The target was a VapC family toxin from a type II toxin-antitoxin system of Verrucomicrobiota. Its binding site spanned helices and loops that mixed charged and hydrophobic side chains. The binder was an antibody Fv, numbered sequentially along each chain.

Target sequence: MKSVAVRAWLLDTHALLWALYADRRLSPAAKRHIDGELPVYYATVSFWEIALKRGGKGFDFEIEDDWDIVIPRALEEAGIIRLDLEARDCRRMEDLPLHHRDPFDRMLAAQALRRRFGIVSRDTCFDGYGVVRGW

Starting antibody: VH: EVQLQQSGVELVRAGSSVKMSCKASGYKIIDEEMNWVKQRPGQGLEWIGYNFPPKGSLTYNEKFKGKTTLTVDKSSNTAYMQLRSLTSEDSAVYFCARDEKIRWRSILYYWGQGTTLTVSS VL: DIQMTQIPSSLSASLGDRVSISCRASQDLGIELNWYQQKPDGTIKLLIYFTSNLNSGVPSRFSGSGSGTDYSLTISNLEQEDIATYFCQQDDSETLTFGGGTKLEIK

Backbone model:
């Protein structure tokens, strides 16, 4: 059953970083989505995930100390559209199943579902939220 | 202008190790991906692996795991490839190649001149 | 690993000729097919990236095409400087593979 014509693609934090740095861990399908005709978005909550995880052990990617200038500028130059968090996104998150505790993944899923966006992510946990995953 | 200057001809005995260099100029070696490629005489190109240690990206072709170690030295702006337990099958020209990032892909754009390795019995 | 089959392995043609080199992949590459030129002195240069995009400084007589598993490099109006070995290379997976090469000679 093909249930979905997505309106755009939303990058998760790793896909965002792997795209900007041309990291080969970005999948073939992800590259095709980013090159495709549909708009590509990033969520500002990814900046929060970067800041939180950069100081800990959950982050396998070194970035510039001034990443808060470098990364947003690179995204703008690449034509990747900024998606700010809205209260309605947070409200939508309440309707998600509780099978997964990562708040960043849950927030991204809520933002995507509310807008009929697909998510570009290697993380299969998104499949459990009913969002279209492009990987 | 980006340039990659590789170390010169290496003549080594079987069973020993060798460490080749690829000195970068025109950019900081920690900012970009460095690939290594093998070419045996009269044969095609075989990808060895890439490293970008500051970004945590390091991958080897399965055929070269255990054989090869890829490193960088920030102070000298130089990438290194070490080959261990040398045999005659390691006799080849070895190239370093730096990427250029185009449309979310890493393309092998800048190539060093190659280092010729000859392994003697 | 993605297997790359390149044909012919060698090619002899006259100045001014048009030649084509074929590259077949074991799986769909999308646009992820590049072409390299290795001159007789051993130097390697990128000719074409993403199947059909001509690299800066490469003469317009070079062109690339293809999709899926079948790709080609075409050189029109051959010149003496085109004596080289040509390699295709896939970049669709995390591991890279090259075709076996095509040695071009001008008779």

On the target, Ala19 and Tyr21 led into a loop running from Ala22 through Asp23, Arg24 and Arg25 to Leu26. The following helix presented Lys31, Arg32, Ile34 and Asp35, and a separate loop contributed Phe61 and Glu62. All structures and outcomes here were computed from models of the interface, not measured. Each trial edited the best design so far, called the template, and was compared with it.

Trial 1 made the heavy-chain edit R105K in CDR-H3, and the variant ranked lower. Lysine kept the positive charge but gave up arginine's broad, hydrogen-bonding guanidinium group. Neither the starting antibody nor the variant could be placed reliably on the target, so contacts could not explain the result.

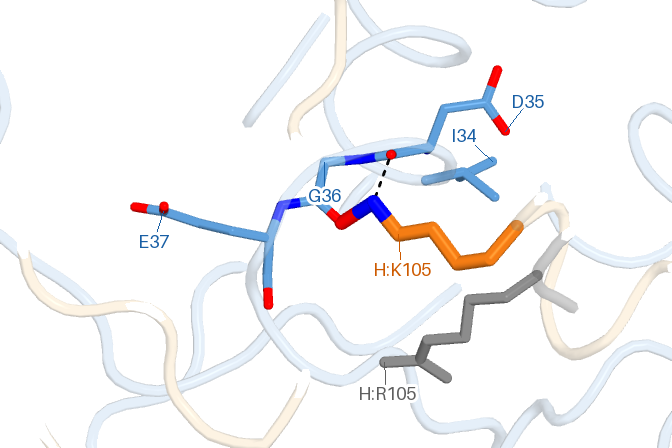
Heavy-chain R105K near target Ile34, Asp35 and Glu37, with the old binder laid onto the new pose, the old side chain gray, the new one orange and target residues blue. The close-ups each come from a single predicted structure, whose polar contacts are dashed; the description keeps to bonds found in a majority of the models.

In trial 2, heavy-chain R105S ranked below the template. Serine removed both charge and reach. The binding geometry remained uncertain, though the two substitutions together suggested that arginine offered something beyond its charge.

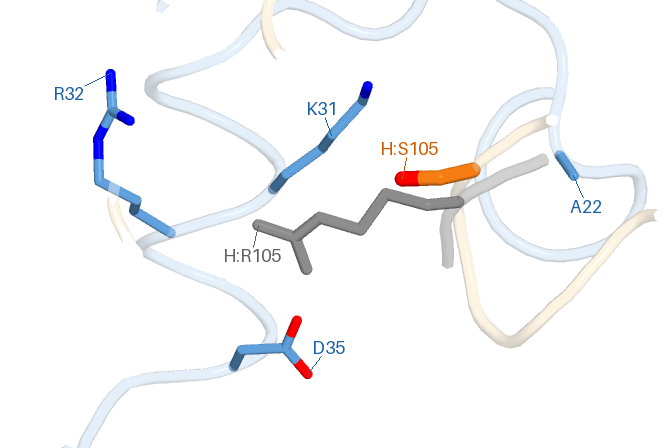
Heavy-chain R105S with target Ala22, Lys31, Arg32 and Asp35.

Trial 3 introduced heavy-chain W104L, which lowered the ranking. Leucine kept this CDR-H3 position hydrophobic but lacked the wide indole ring and its hydrogen-bond donor. Without a dependable pose, the loss could not be assigned to either feature.

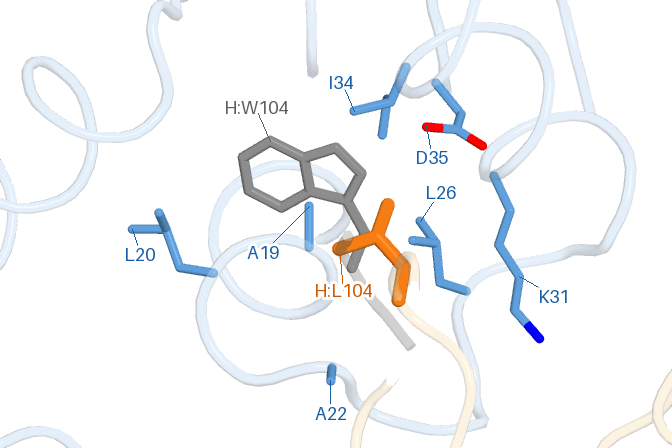
Heavy-chain W104L among target Ala19, Leu26, Ile34 and Asp35.

With heavy-chain S106G in trial 4, the design ranked lower. Glycine removed a hydroxyl and may have loosened CDR-H3, but the complex was too uncertain to confirm a cause.

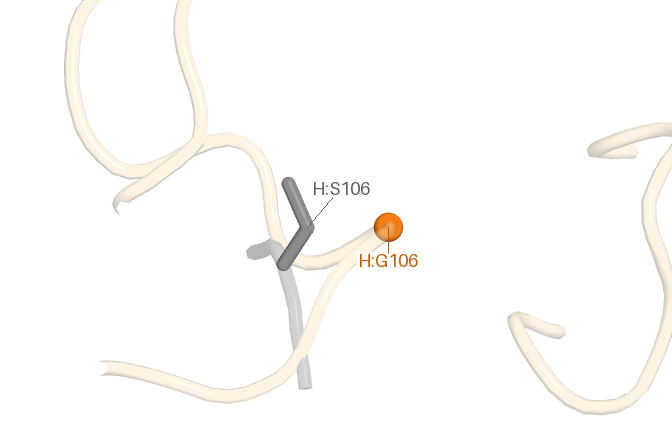
Heavy-chain S106G, with the old binder laid onto the new pose and no target residue near enough to draw.

Trial 5 combined heavy-chain K55T and S57N in CDR-H2, and the modelled interface improved greatly. The antibody now adopted a well-defined pose. Heavy-chain Thr55 lay against target Tyr21, Asp23 and Phe61, hydrogen-bonded to Asp23 and formed a backbone hydrogen bond with Arg25. Heavy-chain Asn57 also hydrogen-bonded to target Asp23 while resting against it and Arg25. Compact, neutral polar groups plausibly suited a loop where an acid sat beside two arginines, which could repel a lysine. Neither edit was tested alone, so the gain belonged to the pair, and both entered the template.

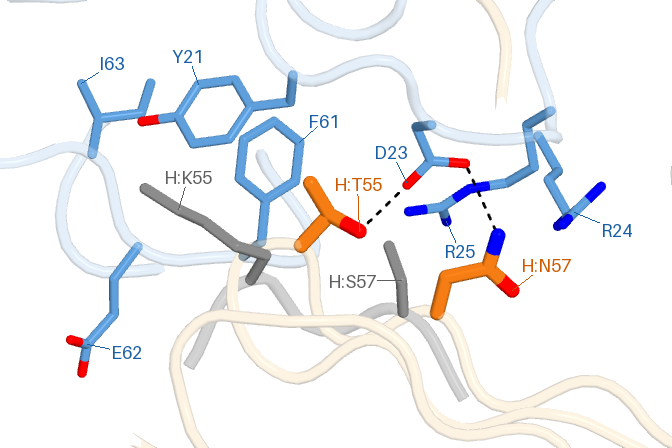
Heavy-chain K55T and S57N with target Tyr21, Asp23, Arg25 and Phe61.

Heavy-chain G56P, in trial 6, ranked far lower. The glycine had only grazed target Phe61, yet replacing it left the antibody without a reliable placement. Proline restricts the backbone and lacks an amide hydrogen, so it probably disturbed the turn that presented heavy-chain Thr55 and Asn57.

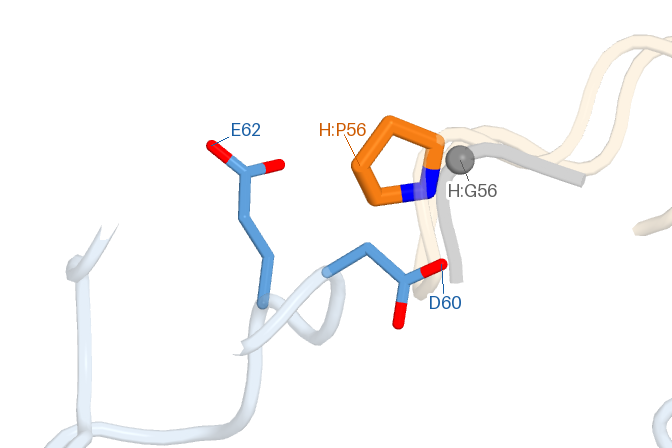
Heavy-chain G56P near target Asp60 and Glu62.

Trial 7 paired heavy-chain N57D with S106G, and the ranking fell steeply. The pose became uncertain. In the template, heavy-chain Asn57 had hydrogen-bonded to target Asp23, whereas heavy-chain Ser106 had only brushed target Ala22 and Arg24. Aspartate would replace a donor with a negative charge facing another acid, a likely penalty. However, S106G had already ranked lower alone on the starting design and may have contributed.

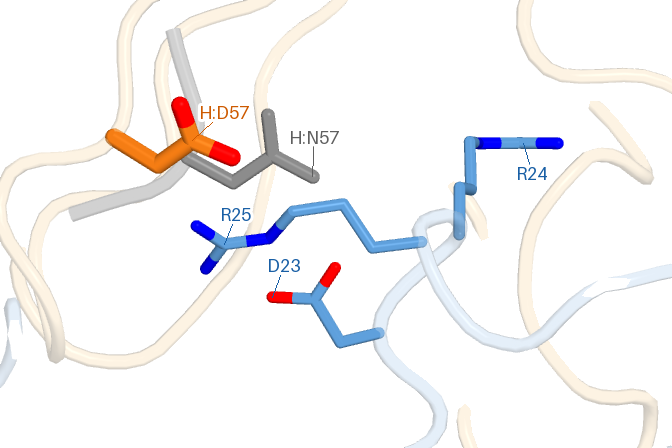
Heavy-chain N57D, laid onto the earlier design's pose, beside target Asp23, Arg24 and Arg25.

In trial 8, heavy-chain F52R made the modelled interface deteriorate sharply. The CDR-H2 phenylalanine had rested on target Tyr21; arginine instead met Phe61 and formed a salt bridge with Asp23. Heavy-chain Thr55 lost its contact with target Tyr21 and its hydrogen bond to Asp23, while heavy-chain Glu33 stopped packing against target Arg24 and came near the like-charged Asp23. New links from heavy-chain Asp99 to target Arg24 and from heavy-chain Ser106 to the target Ala22 backbone did not compensate. The added ion pairs were apparently worth less than the arrangement they displaced.

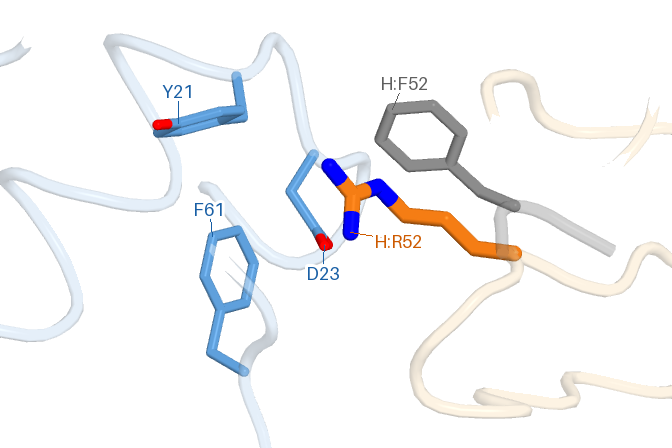
Heavy-chain F52R with target Tyr21, Asp23 and Phe61.

Trial 9 placed the light-chain edit G30E in CDR-L1 and ranked far below the template. Where glycine had scarcely reached target Arg32, glutamate packed against it and formed a salt bridge. Heavy-chain Ser106 also gained a hydrogen bond to target Arg24. However, backbone hydrogen bonds from light-chain Leu29 to target Arg32 and from light-chain Asp92 to target Lys31 disappeared. Glycine may have allowed a close fit to the helix that a complementary charge could not replace.

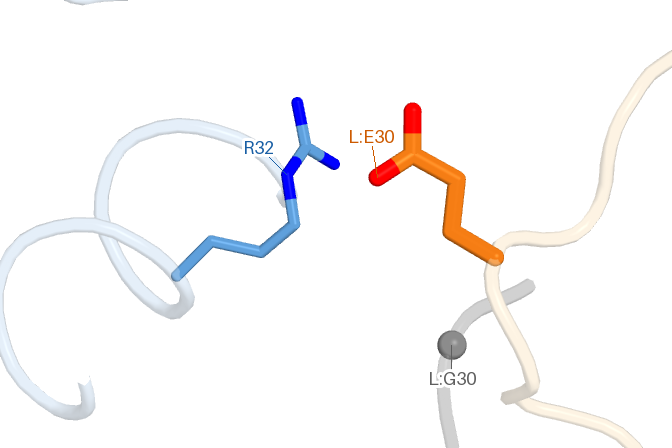
Light-chain G30E beside target Arg32.

With heavy-chain P54R in trial 10, the design ranked higher. Proline had contacted target Tyr21. Arginine kept that contact and also lay against target Glu62, hydrogen-bonding to its backbone through both main chain and side chain. Since proline has no backbone NH to donate, the benefit may have come as much from freeing the main chain as from adding a long, basic group near an acidic loop. Heavy-chain Lys101 lost a hydrogen bond to the target Ala22 backbone, evidently a tolerable cost. P54R joined K55T and S57N in the template.

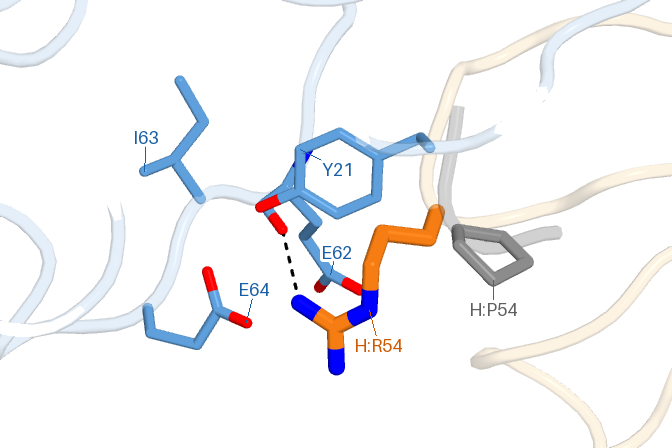
Heavy-chain P54R with target Tyr21, Glu62, Ile63 and Glu64.

Trial 11 tested heavy-chain W104T, and the modelled interface deteriorated. Tryptophan had covered target Ala19, Ile34 and Asp35 and hydrogen-bonded to Asp35. Threonine touched Ala19, Leu26 and Ile34 but no longer engaged the acid. Hydrogen bonds from heavy-chain Arg103 to the target Ala78 backbone and from light-chain Leu29 to target Arg32 were also lost. Together with the leucine result, this suggested a site suited to a large ring carrying its own donor.

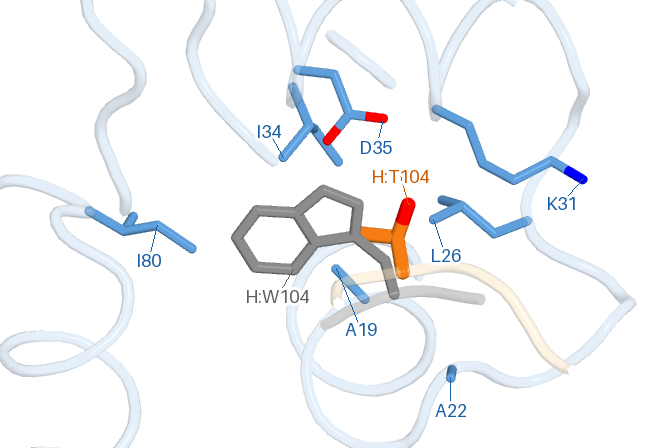
Heavy-chain W104T among target Ala19, Leu26, Ile34 and Asp35.

Heavy-chain R105Y ranked lower in trial 12. Arginine had formed a salt bridge with target Asp35 despite lying against the like-charged Lys31. Tyrosine contacted both and hydrogen-bonded to Asp35, while heavy-chain Arg103 left the target Ala78 backbone to pair with that acid. Light-chain Leu29 and Asp92 lost their backbone hydrogen bonds to the target helix. Relief of the charge repulsion apparently did not repay this rearrangement.

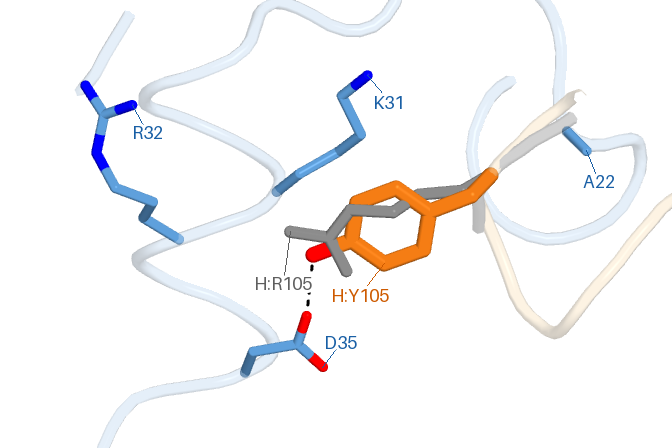
Heavy-chain R105Y with target Ala22, Lys31, Arg32 and Asp35.

Trial 13 joined heavy-chain W104T and R105Y, and the modelled interface deteriorated severely. Threonine contacted target Ala19, Leu26 and Lys31, and tyrosine only Lys31, so neither position retained its hold on Asp35. Heavy-chain Lys101 regained its bond to target Ala22 but left Tyr21 and approached the positive Arg24, which gained a salt bridge with heavy-chain Asp99. Each single edit had left one of the two positions bonded to target Asp35, which may explain why the combination cost more.

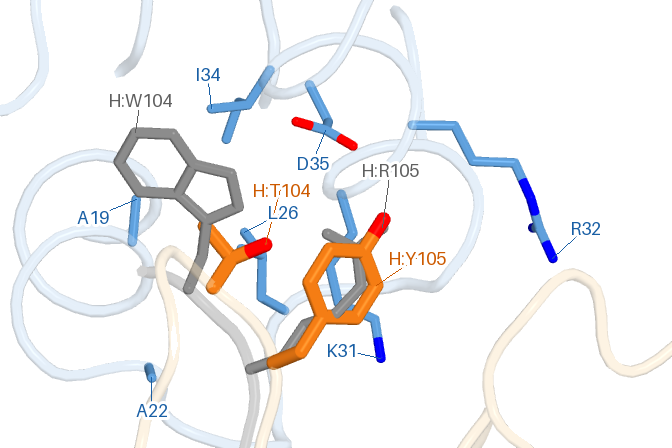
Heavy-chain W104T and R105Y with target Ala19, Leu26, Lys31 and Asp35.

In trial 14, light-chain D91E left the ranking essentially unchanged. Either acid at this CDR-L3 position formed a salt bridge with target Arg24, so the extra methylene seemed to be accommodated, although light-chain Asp92 lost its salt bridge to target Lys31. The template kept aspartate.

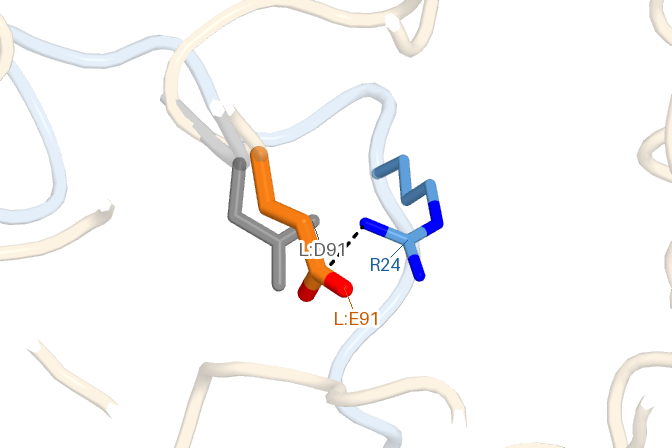
Light-chain D91E beside target Arg24.

Trial 15 combined heavy-chain I30V with light-chain G30P, and the variant ranked much lower. The original residues had made only glancing contacts, isoleucine with target Glu62 and glycine with target Arg32, but the edited antibody had no dependable pose. Proline distorting CDR-L1 would fit the earlier sensitivity of this glycine, though the valine's effect in CDR-H1 could not be separated out.

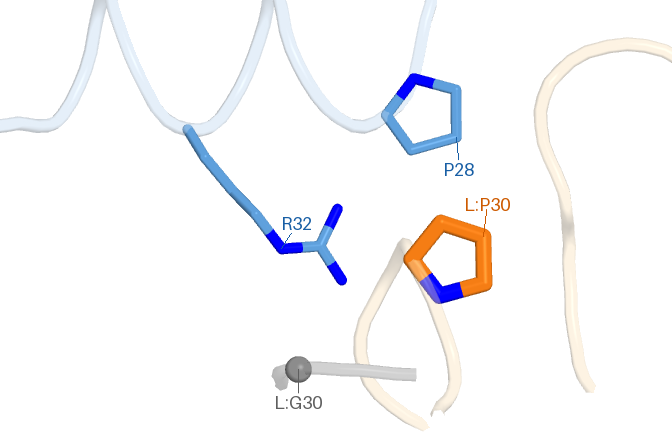
Light-chain G30P, laid onto the earlier design's pose, near target Pro28 and Arg32.

Heavy-chain I30T and W104T, made together in trial 16, ranked lower. Heavy-chain Thr30 had no consistent target contact, and Thr104 again touched target Ala19, Leu26 and Ile34 without bonding to Asp35. Heavy-chain Arg103 gained a salt bridge to that acid, but light-chain Leu29 lost its hydrogen bond to target Arg32 and light-chain Asp92 its salt bridge to target Lys31. The decline resembled that of W104T alone, suggesting that removing tryptophan was enough to explain it.

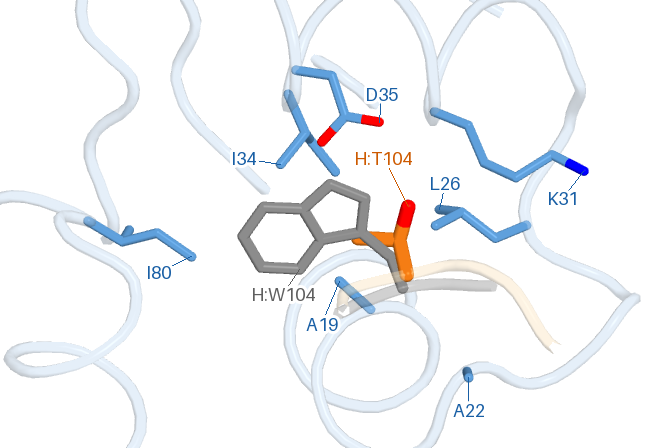
Heavy-chain W104T with target Ala19, Leu26, Lys31, Ile34 and Asp35.

The best design was the template from trial 10, carrying heavy-chain P54R, K55T and S57N. It ranked far higher than the starting antibody, and its interface was predicted with confidence.

Final antibody: VH: EVQLQQSGVELVRAGSSVKMSCKASGYKIIDEEMNWVKQRPGQGLEWIGYNFPRTGNLTYNEKFKGKTTLTVDKSSNTAYMQLRSLTSEDSAVYFCARDEKIRWRSILYYWGQGTTLTVSS VL: DIQMTQIPSSLSASLGDRVSISCRASQDLGIELNWYQQKPDGTIKLLIYFTSNLNSGVPSRFSGSGSGTDYSLTISNLEQEDIATYFCQQDDSETLTFGGGTKLEIK

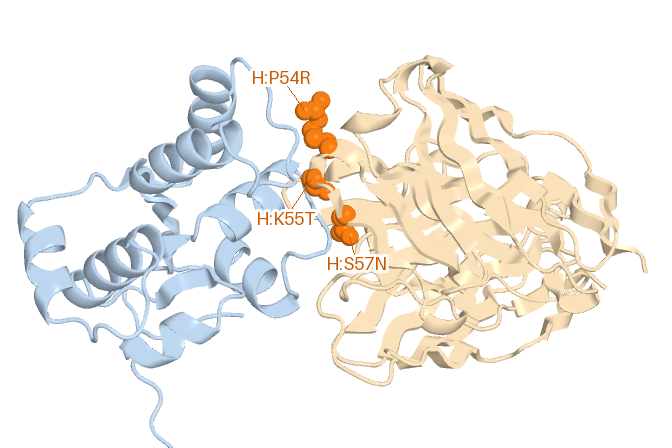
The whole final complex, with the target pale blue, the antibody pale orange and the side chains from heavy-chain P54R, K55T and S57N as orange spheres.

Against this target, the predictions favored a CDR-H2 that combined aromatic packing with well-placed hydrogen bonds. Heavy-chain Phe52 rested on target Tyr21, heavy-chain Arg54 engaged the target Glu62 backbone, and the neutral, polar heavy-chain Thr55 and Asn57 shared target Asp23. In CDR-H3 they favored heavy-chain Trp104 over target Ala19 and Ile34, with both it and heavy-chain Arg105 bonded to target Asp35. Acidic side chains met the target's basic ones: heavy-chain Glu33 and either acid at light-chain position 91 paired with Arg24, light-chain Glu32 with Lys31, light-chain Asp92 with Lys31 and Arg32, and light-chain Glu94 with Arg122. Of these acidic positions, only 91 was varied.

The predictions disfavored every tested replacement of heavy-chain Trp104 or Arg105, glycine at heavy-chain position 106 and, less certainly, an acid facing target Asp23. They also favored keeping heavy-chain Gly56 and light-chain Gly30, which hardly touched the target but probably let their neighbors fit. A new salt bridge was a poor bargain when it came at the expense of existing packing and hydrogen bonds.